# Side-chain replacements in a minibinder against holo-[acyl-carrier-protein] synthase

The binder covers a surface of bacterial holo-[acyl-carrier-protein] synthase where aromatic and aliphatic side chains from several helices lie among acidic residues and adjoining loops. All structures and binding outcomes described here come from computation, and none has been measured.

Target sequence: MMELYQGIDMVQVSKFRDVFRKHTNFASDIFTEKEREYCETRKDPHIHFAGRFAVKEAALKALGIGMSGSGIDHAFQEIETIPGASGKPLLGFSGWVEKISRKRGIRQITVSISHSGDYAVASVILVKENNV

Starting binder, 75 residues: MSLAERAKKRYGLDPKGSLEDRKVIHQAYKLYKEAGPKKTPKLFLTLLQWALVNPSDDDFDEDDYEDDLEEMENQ

Predicted structure:
Amino acid sequence: MMELYQGIDMVQVSKFRDVFRKHTNFASDIFTEKEREYCETRKDPHIHFAGRFAVKEAALKALGIGMSGSGIDHAFQEIETIPGASGKPLLGFSGWVEKISRKRGIRQITVSISHSGDYAVASVILVKENNV
Amino acid sequence: MSLAERAKKRYGLDPKGSLEDRKVIHQAYKLYKEAGPKKTPKLFLTLLQWALVNPSDDDFDEDDYEDDLEEMENQ
């Protein structure tokens, strides 16, 4: 039998841009090198960074991991958005997040990112298979 | 290094500075206190990252902050 876990998150791009500008260590603490390389080559990098931050939050919600949960220390970098061949984003887990995902029987991971106005939104769906 | 010093050093958030800075620091620390016995200074930094993007609308309680600041300076 299959179960679905869903998370959604929305980030205001203008406020996110202000945080980026004001706090120089923010990007390196949250985003992987690959995510930074991708976003920094885009026409408006902050829209893409905001979308990826929304993905990270949506993924944590789908996993049921609260901000004070064990292992959250590195979770932002362990949840990585990967550009797909068709331009469709893919989502990868590593480290502690990957281990939790495996323990919970997560077999498939899907992500969608959209931008409208001053907002980026991300949806993450995790597919759990309960049968052997 | 104390949690208060880490906020200032890593993100320029002054624990004795602007209301905006103190609100972010306090929001992160309130969540930090809810963490179990395995919490680390890295968790506090992660909560600061989150709080910077997700500002609270709650009223700022100066007395609670002063007490929490003393704790943050000793951790």

In the starting model, the binder's third helix lies against the target's V19, F26, I30, F53, M67 and F76, among other residues. Its first helix meets the target's H23, N25 and D29. Each mutant is compared with the parent, meaning the best design up to that point.

## 1. R10->D

With R10->D, predicted binding is weaker, and the parent is kept. The parent's R10, in the first helix, rests against the target's N25, makes a backbone hydrogen bond to it and forms a salt bridge with the target's D29. The mutant cannot be placed on the target with confidence, so its contacts are unknown. Aspartate would bring a negative charge close to D29, plausibly turning attraction into repulsion.

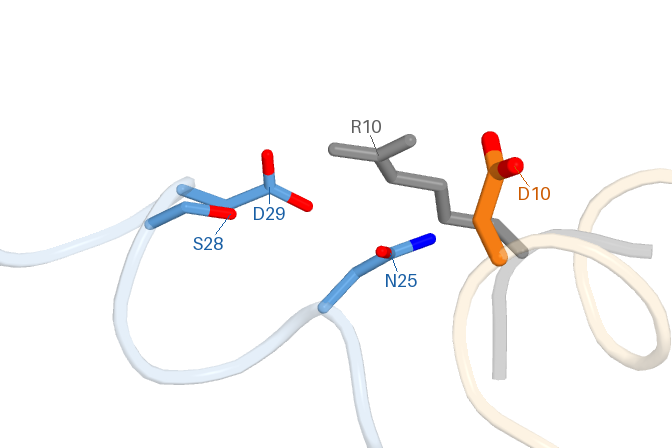
R10->D near the target's N25, S28 and D29, with the old side chain in gray, the new one in orange and target residues in blue. Throughout, dashed lines are the polar contacts of just the one model drawn; some don't hold up in repeat predictions, and the text doesn't count them.

## 2. I25->L

I25->L leaves predicted binding about the same and is not carried forward. Neither side chain at this position in the second helix touches the target consistently, which may explain why the swap matters little. Elsewhere, the binder's L13 loses contact with the target's H23, and its D21 loses a salt bridge to the target's K22, at no evident cost.

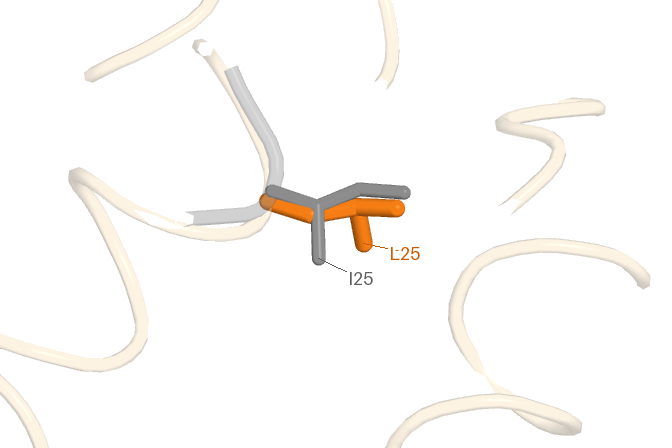
I25->L, with no target residue near enough to be drawn.

## 3. E34->V + K42->R

Predicted binding is essentially unchanged by E34->V + K42->R, so the parent stays. Binder position 34, in a loop, only grazes the target's S68 as either glutamate or valine. In the third helix, R42 keeps the lysine's contacts with the target's D73 and H74 and adds a hydrogen bond to the D73 backbone. The extra bond brings no net gain in this pairing.

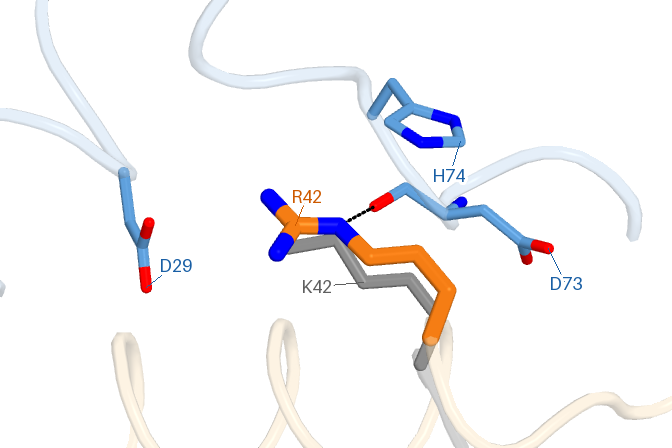
K42->R with the target's D29, D73 and H74.

## 4. R10->K

The R10->K mutant has weaker predicted binding and is set aside. Lysine keeps the charge that arginine offers the target's D29, yet no reliable complex emerges. Positive charge alone therefore seems insufficient. Arginine's flat end group, with hydrogen-bonding nitrogens pointing in different directions, may suit the target's N25 and D29 better than an amine on a flexible chain.

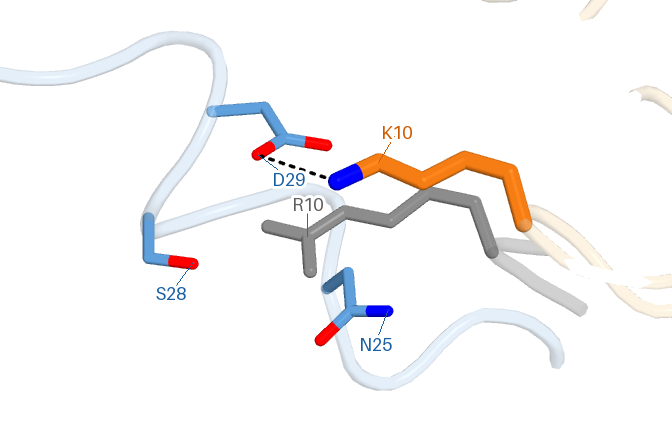
R10->K beside the target's N25, S28 and D29.

## 5. V53->L

V53->L weakens predicted binding, leaving the parent in place. The binder's V53, at the end of the third helix, nestles among the target's F16, F26 and F53. The mutant's position on the target is uncertain. Leucine is also hydrophobic but is longer and branches farther from the backbone, so this aromatic pocket may be too tight for it.

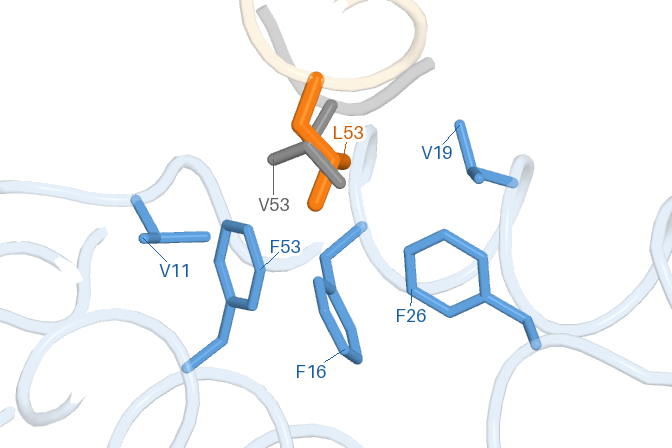
V53->L among the target's V11, F16, V19, F26 and F53.

## 6. R10->F

For R10->F, predicted binding is weaker, and the replacement is dropped. No dependable bound arrangement is available to compare with arginine's contacts to the target's N25 and D29. Phenylalanine is flat, but its side chain has no polar group for either residue, a likely mismatch with this patch.

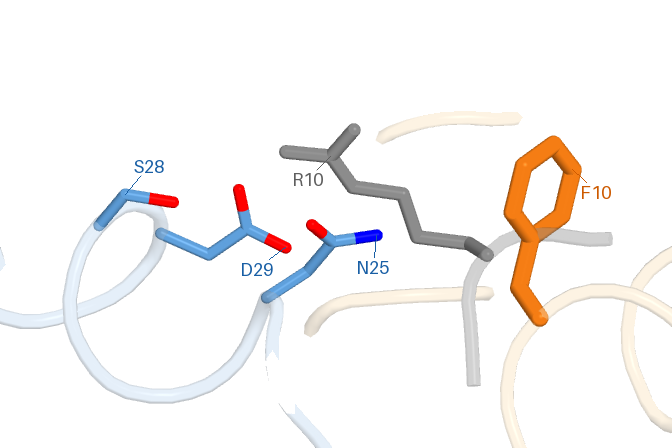
R10->F next to the target's N25, S28 and D29.

## 7. N54->S

Predicted binding weakens with N54->S, and the parent is retained. The binder's N54, in the loop just after the third helix, forms a hydrogen bond with the target's E57. The mutant yields no trustworthy placement. Serine can also make hydrogen bonds, but it may be too short to reach a partner from here.

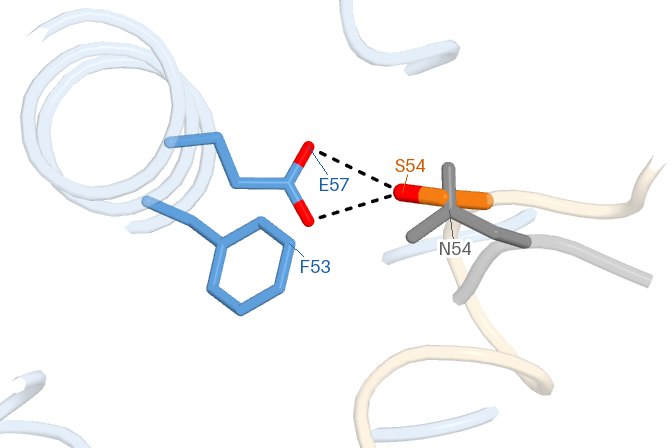
N54->S with the target's F53 and E57.

## 8. V53->S

V53->S makes predicted binding much weaker and is discarded. The model no longer settles on a clear complex. Serine would put a small polar group where valine meets the rings of the target's F16, F26 and F53, probably leaving the pocket underfilled and a hydroxyl without a good partner. Together with the leucine mutant, this suggests that both size and hydrophobicity matter.

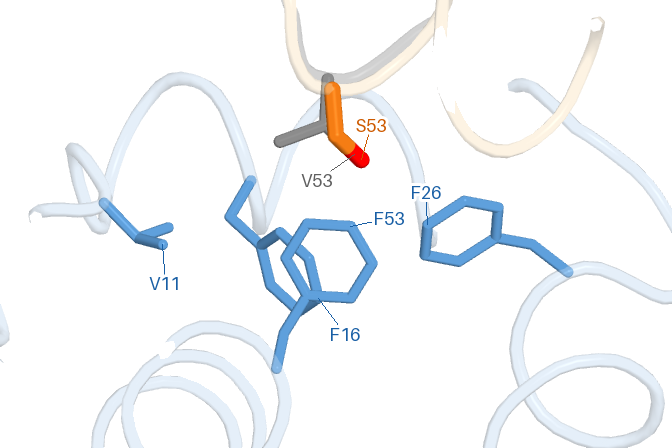
V53->S among the target's V11, F16, F26 and F53.

## 9. Q49->R + N54->Y

Q49->R + N54->Y has little effect on predicted binding, and the parent stands. In the third helix, the binder's Q49 touches the target's I30, while R49 also reaches F26 and forms a salt bridge with D29. The binder's Y54 trades asparagine's hydrogen bond to the target's E57 for one to D9 and leans on the target's F53.

Meanwhile, the binder's T40, K42 and L43 lose contacts with the target's D73, H74 and I72, respectively. Gains and losses may cancel, although the two replacements cannot be judged separately.

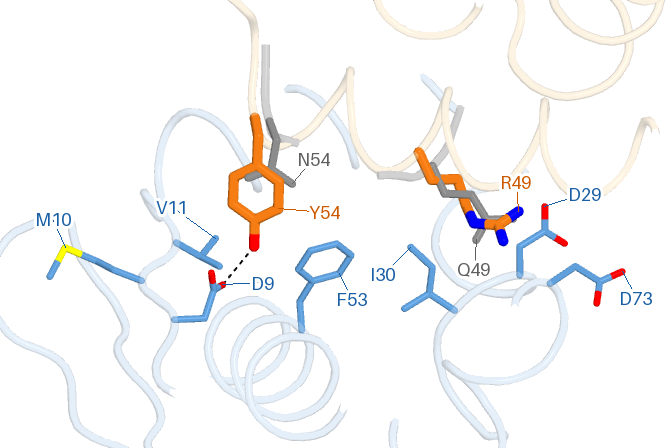
Q49->R + N54->Y with the target's D9, M10, V11, D29, I30, F53 and D73.

## 10. A35->D

With A35->D, predicted binding is stronger, and this mutant becomes the parent. Both alanine and aspartate at this loop position merely brush the target's S68, so direct contacts do not explain the gain. Nearby, the binder's P37 now rests on the target's S68 and G69, while its T40 and L43 lose their contacts with the target's D73 and I72. Aspartate may act indirectly by changing how the binder's loop sits.

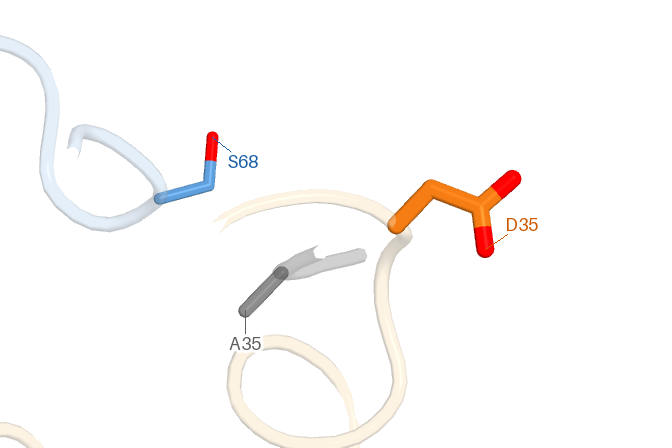
A35->D near the target's S68.

## 11. Q49->A + W50->Y

Predicted binding is much stronger for Q49->A + W50->Y, and both replacements join D35 in the new parent. Despite its smaller size, the binder's A49 touches the target's F26 as well as I30. Next to it, W50 has a hydrogen bond to the target's E57 and contacts with M67 and F76, of which Y50 keeps only the M67 contact.

In the first helix, the binder's R10 gains a hydrogen bond to the target's S28, and its Y11 meets the target's F26. The smaller side chains may let the binder settle closer, but neither replacement can be credited alone.

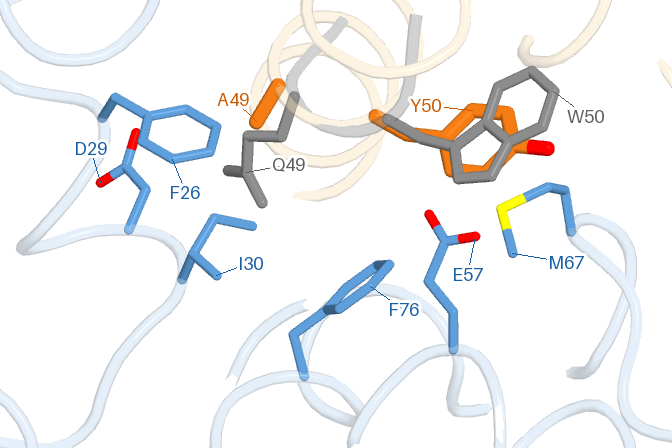
Q49->A + W50->Y with the target's F26, D29, I30, E57, M67 and F76.

## 12. P37->T + T46->W

P37->T + T46->W gives much weaker predicted binding and is not adopted. The parent's loop residue P37 touches the target's S68 and S70, whereas T37 touches only S68. In the third helix, T46 forms a hydrogen bond to the target's D73 backbone and lies against D73 and F76. W46 gives up that bond and spreads over the target's I30, M67, I72 and F76.

The binder's Y50 gains contact with the target's E57, but its R10, L31 and L43 lose theirs with S28, M67 and D73. The bulky ring may displace its neighbours, though losing the rigid proline could also contribute.

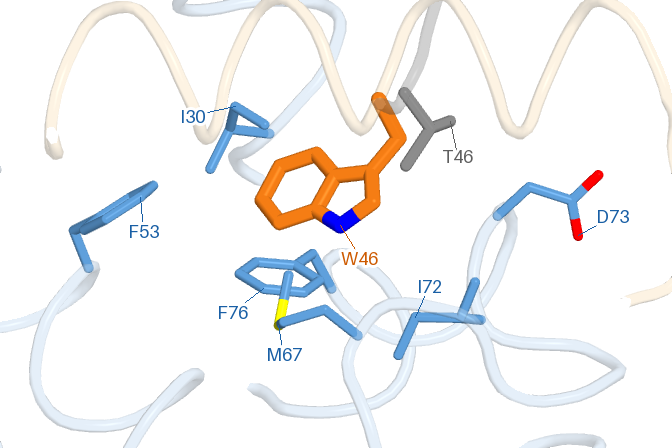
T46->W among the target's I30, F53, M67, I72, D73 and F76.

## 13. Y50->I

Under Y50->I, predicted binding is far weaker, so tyrosine stays. Isoleucine keeps the contact with the target's M67 and adds F76, while the binder's T46 loses its close packing against the target's D73 and F76. The binder's P37 shifts from the target's S70 toward M67, and its T40 and P55 gain contacts with the target's D73 and K15.

These mixed changes do not readily explain so large a drop. A flat aromatic ring, which tryptophan also provides, may fit beside the methionine better than a branched chain does.

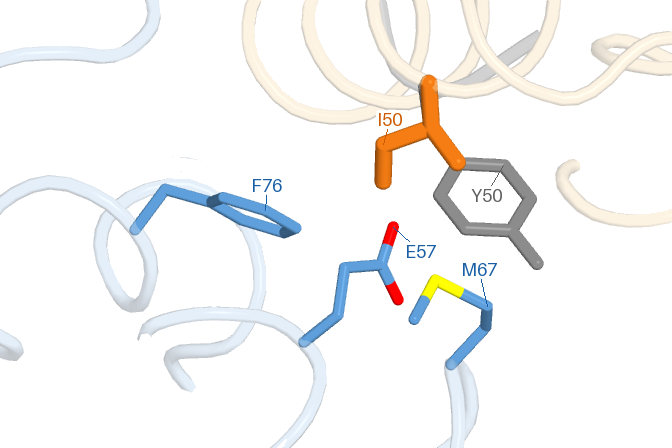
Y50->I with the target's E57, M67 and F76.

## 14. A49->R + V53->S

The A49->R + V53->S mutant shows much weaker predicted binding and is rejected. In the parent, A49 lies against the target's F26 and I30, and V53 against its F16, F26 and F53. The mutant has no well-defined bound position. V53->S alone causes a large predicted loss in an earlier parent and could account for this one, while R49 is tolerated alongside Y54. Arginine's own share remains unclear.

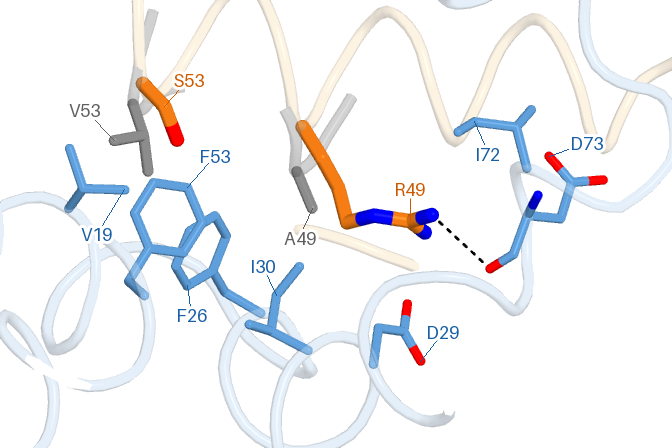
A49->R + V53->S with the target's V19, F26, D29, I30, F53, I72 and D73.

## 15. L52->F

L52->F sharply weakens predicted binding, and the parent is unchanged. The binder's L52, in the third helix, sits against the target's V19 and H23. Phenylalanine keeps these contacts and adds the target's F26, so no lost contact explains the result. The larger, stiffer ring may crowd a space that leucine fits comfortably.

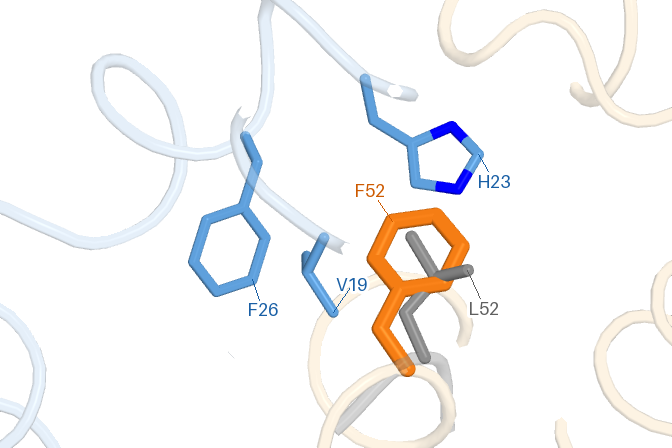
L52->F beside the target's V19, H23 and F26.

## 16. L47->F + L52->A

Predicted binding is far weaker with L47->F + L52->A, and neither replacement is kept. In the third helix, F47 retains leucine's contact with the target's M67 and adds I72. A52 still touches the target's V19 but no longer reaches H23. The binder's R10 also loses its hydrogen bond to the target's S28, and its K42 parts from the target's H74. A gap at position 52 is a plausible cause, but crowding at 47 cannot be excluded.

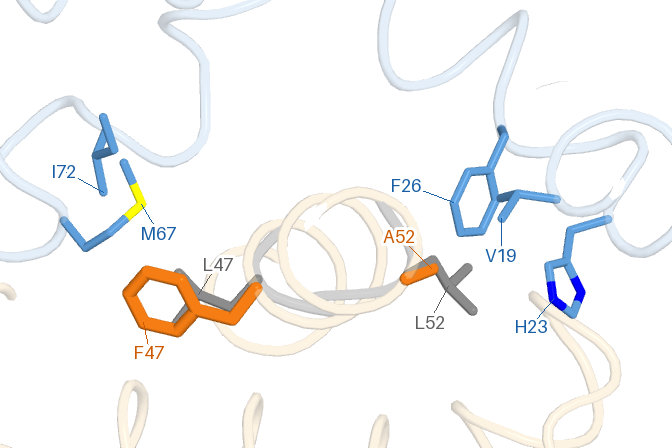
L47->F + L52->A with the target's V19, H23, F26, M67 and I72.

## 17. L52->G

With L52->G, predicted binding is much weaker, so leucine is retained. The mutant cannot be positioned reliably. Glycine removes the side chain that covers the target's V19 and H23, and its flexibility may also loosen the helix. The replacements at this position together point to a need for a medium-sized hydrophobic residue.

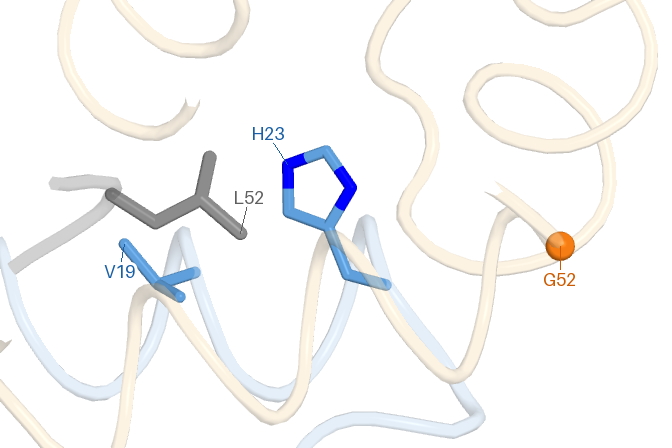
L52->G, laid onto the parent's pose, with the target's V19 and H23.

## 18. T46->N

T46->N results in far weaker predicted binding and is not taken forward. How the mutant would sit on the target is unresolved. Threonine has a hydroxyl that can bond to the target's D73 backbone and a methyl group suited to its F76. Asparagine remains polar but lacks that compact mixed character, which may be what this site requires.

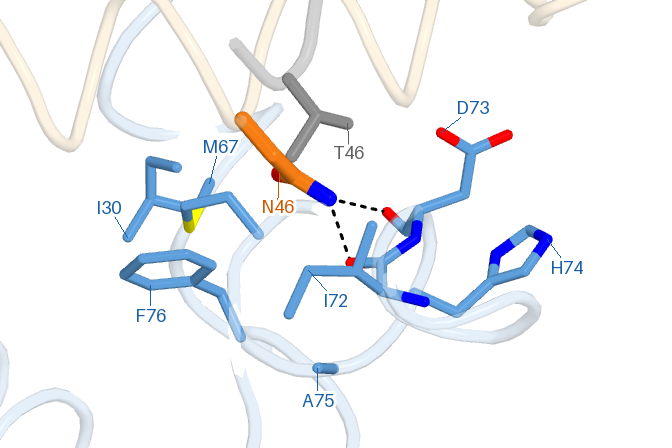
T46->N among the target's I30, M67, I72, D73, H74, A75 and F76.

## 19. R10->H

For R10->H, predicted binding is stronger, and the mutant becomes the parent. Histidine gives up arginine's salt bridge to the target's D29 and its hydrogen bond to S28. It keeps the backbone hydrogen bond and the contact with the target's N25, forms new hydrogen bonds to N25 and D29, and rests against D29 too. Given the aspartate, lysine and phenylalanine results, a flat side chain with hydrogen-bonding nitrogens appears to matter more here than charge.

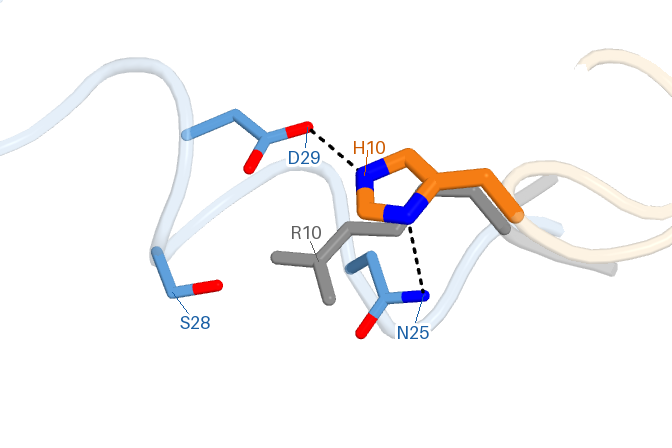
R10->H beside the target's N25, S28 and D29.

## The best design and what the target favors

The best design carries R10->H + A35->D + Q49->A + W50->Y. Its predicted binding is much stronger than that of the starting design, and its interface is modelled with confidence.

Final sequence: MSLAERAKKHYGLDPKGSLEDRKVIHQAYKLYKEDGPKKTPKLFLTLLAYALVNPSDDDFDEDDYEDDLEEMENQ

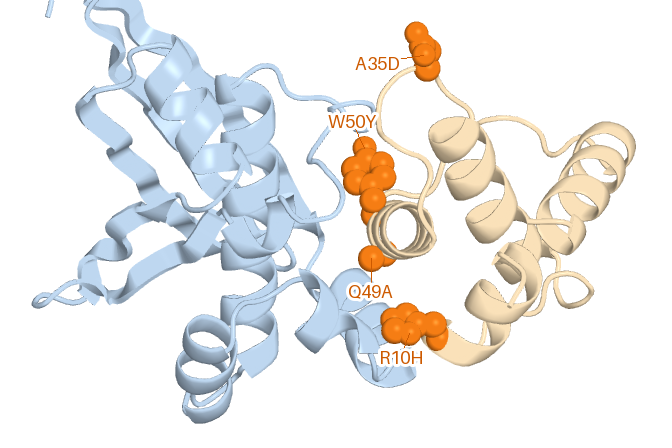
The final complex, with the target in pale blue, the binder in pale orange and the side chains that differ from the start as orange spheres.

The predictions favor a closely fitted third helix as the core of the interface. They prefer the binder's valine at 53 in the pocket of the target's F16, F26 and F53, and leucine at 52 against the target's V19 and H23. Binder position 46 is best served by threonine, bonded to the target's D73 backbone beside F76. Alanine at 49, over the target's F26 and I30, is favored as a pair with tyrosine at 50, against its M67 and E57.

Around this core, the predictions favor a flat hydrogen-bonding side chain at binder position 10, with histidine the best of those tried against the target's N25 and D29. Asparagine at 54 reaches the target's E57, and aspartate at 35 appears to help indirectly, near the target's S68.

The models argue against making binder positions 52 and 53 either larger or smaller, and against asparagine at 46, isoleucine at 50, serine at 54, and aspartate, lysine or phenylalanine at 10. Added bulk is no sure gain, since several large side chains touch more of this target while predicted binding stays level or weakens.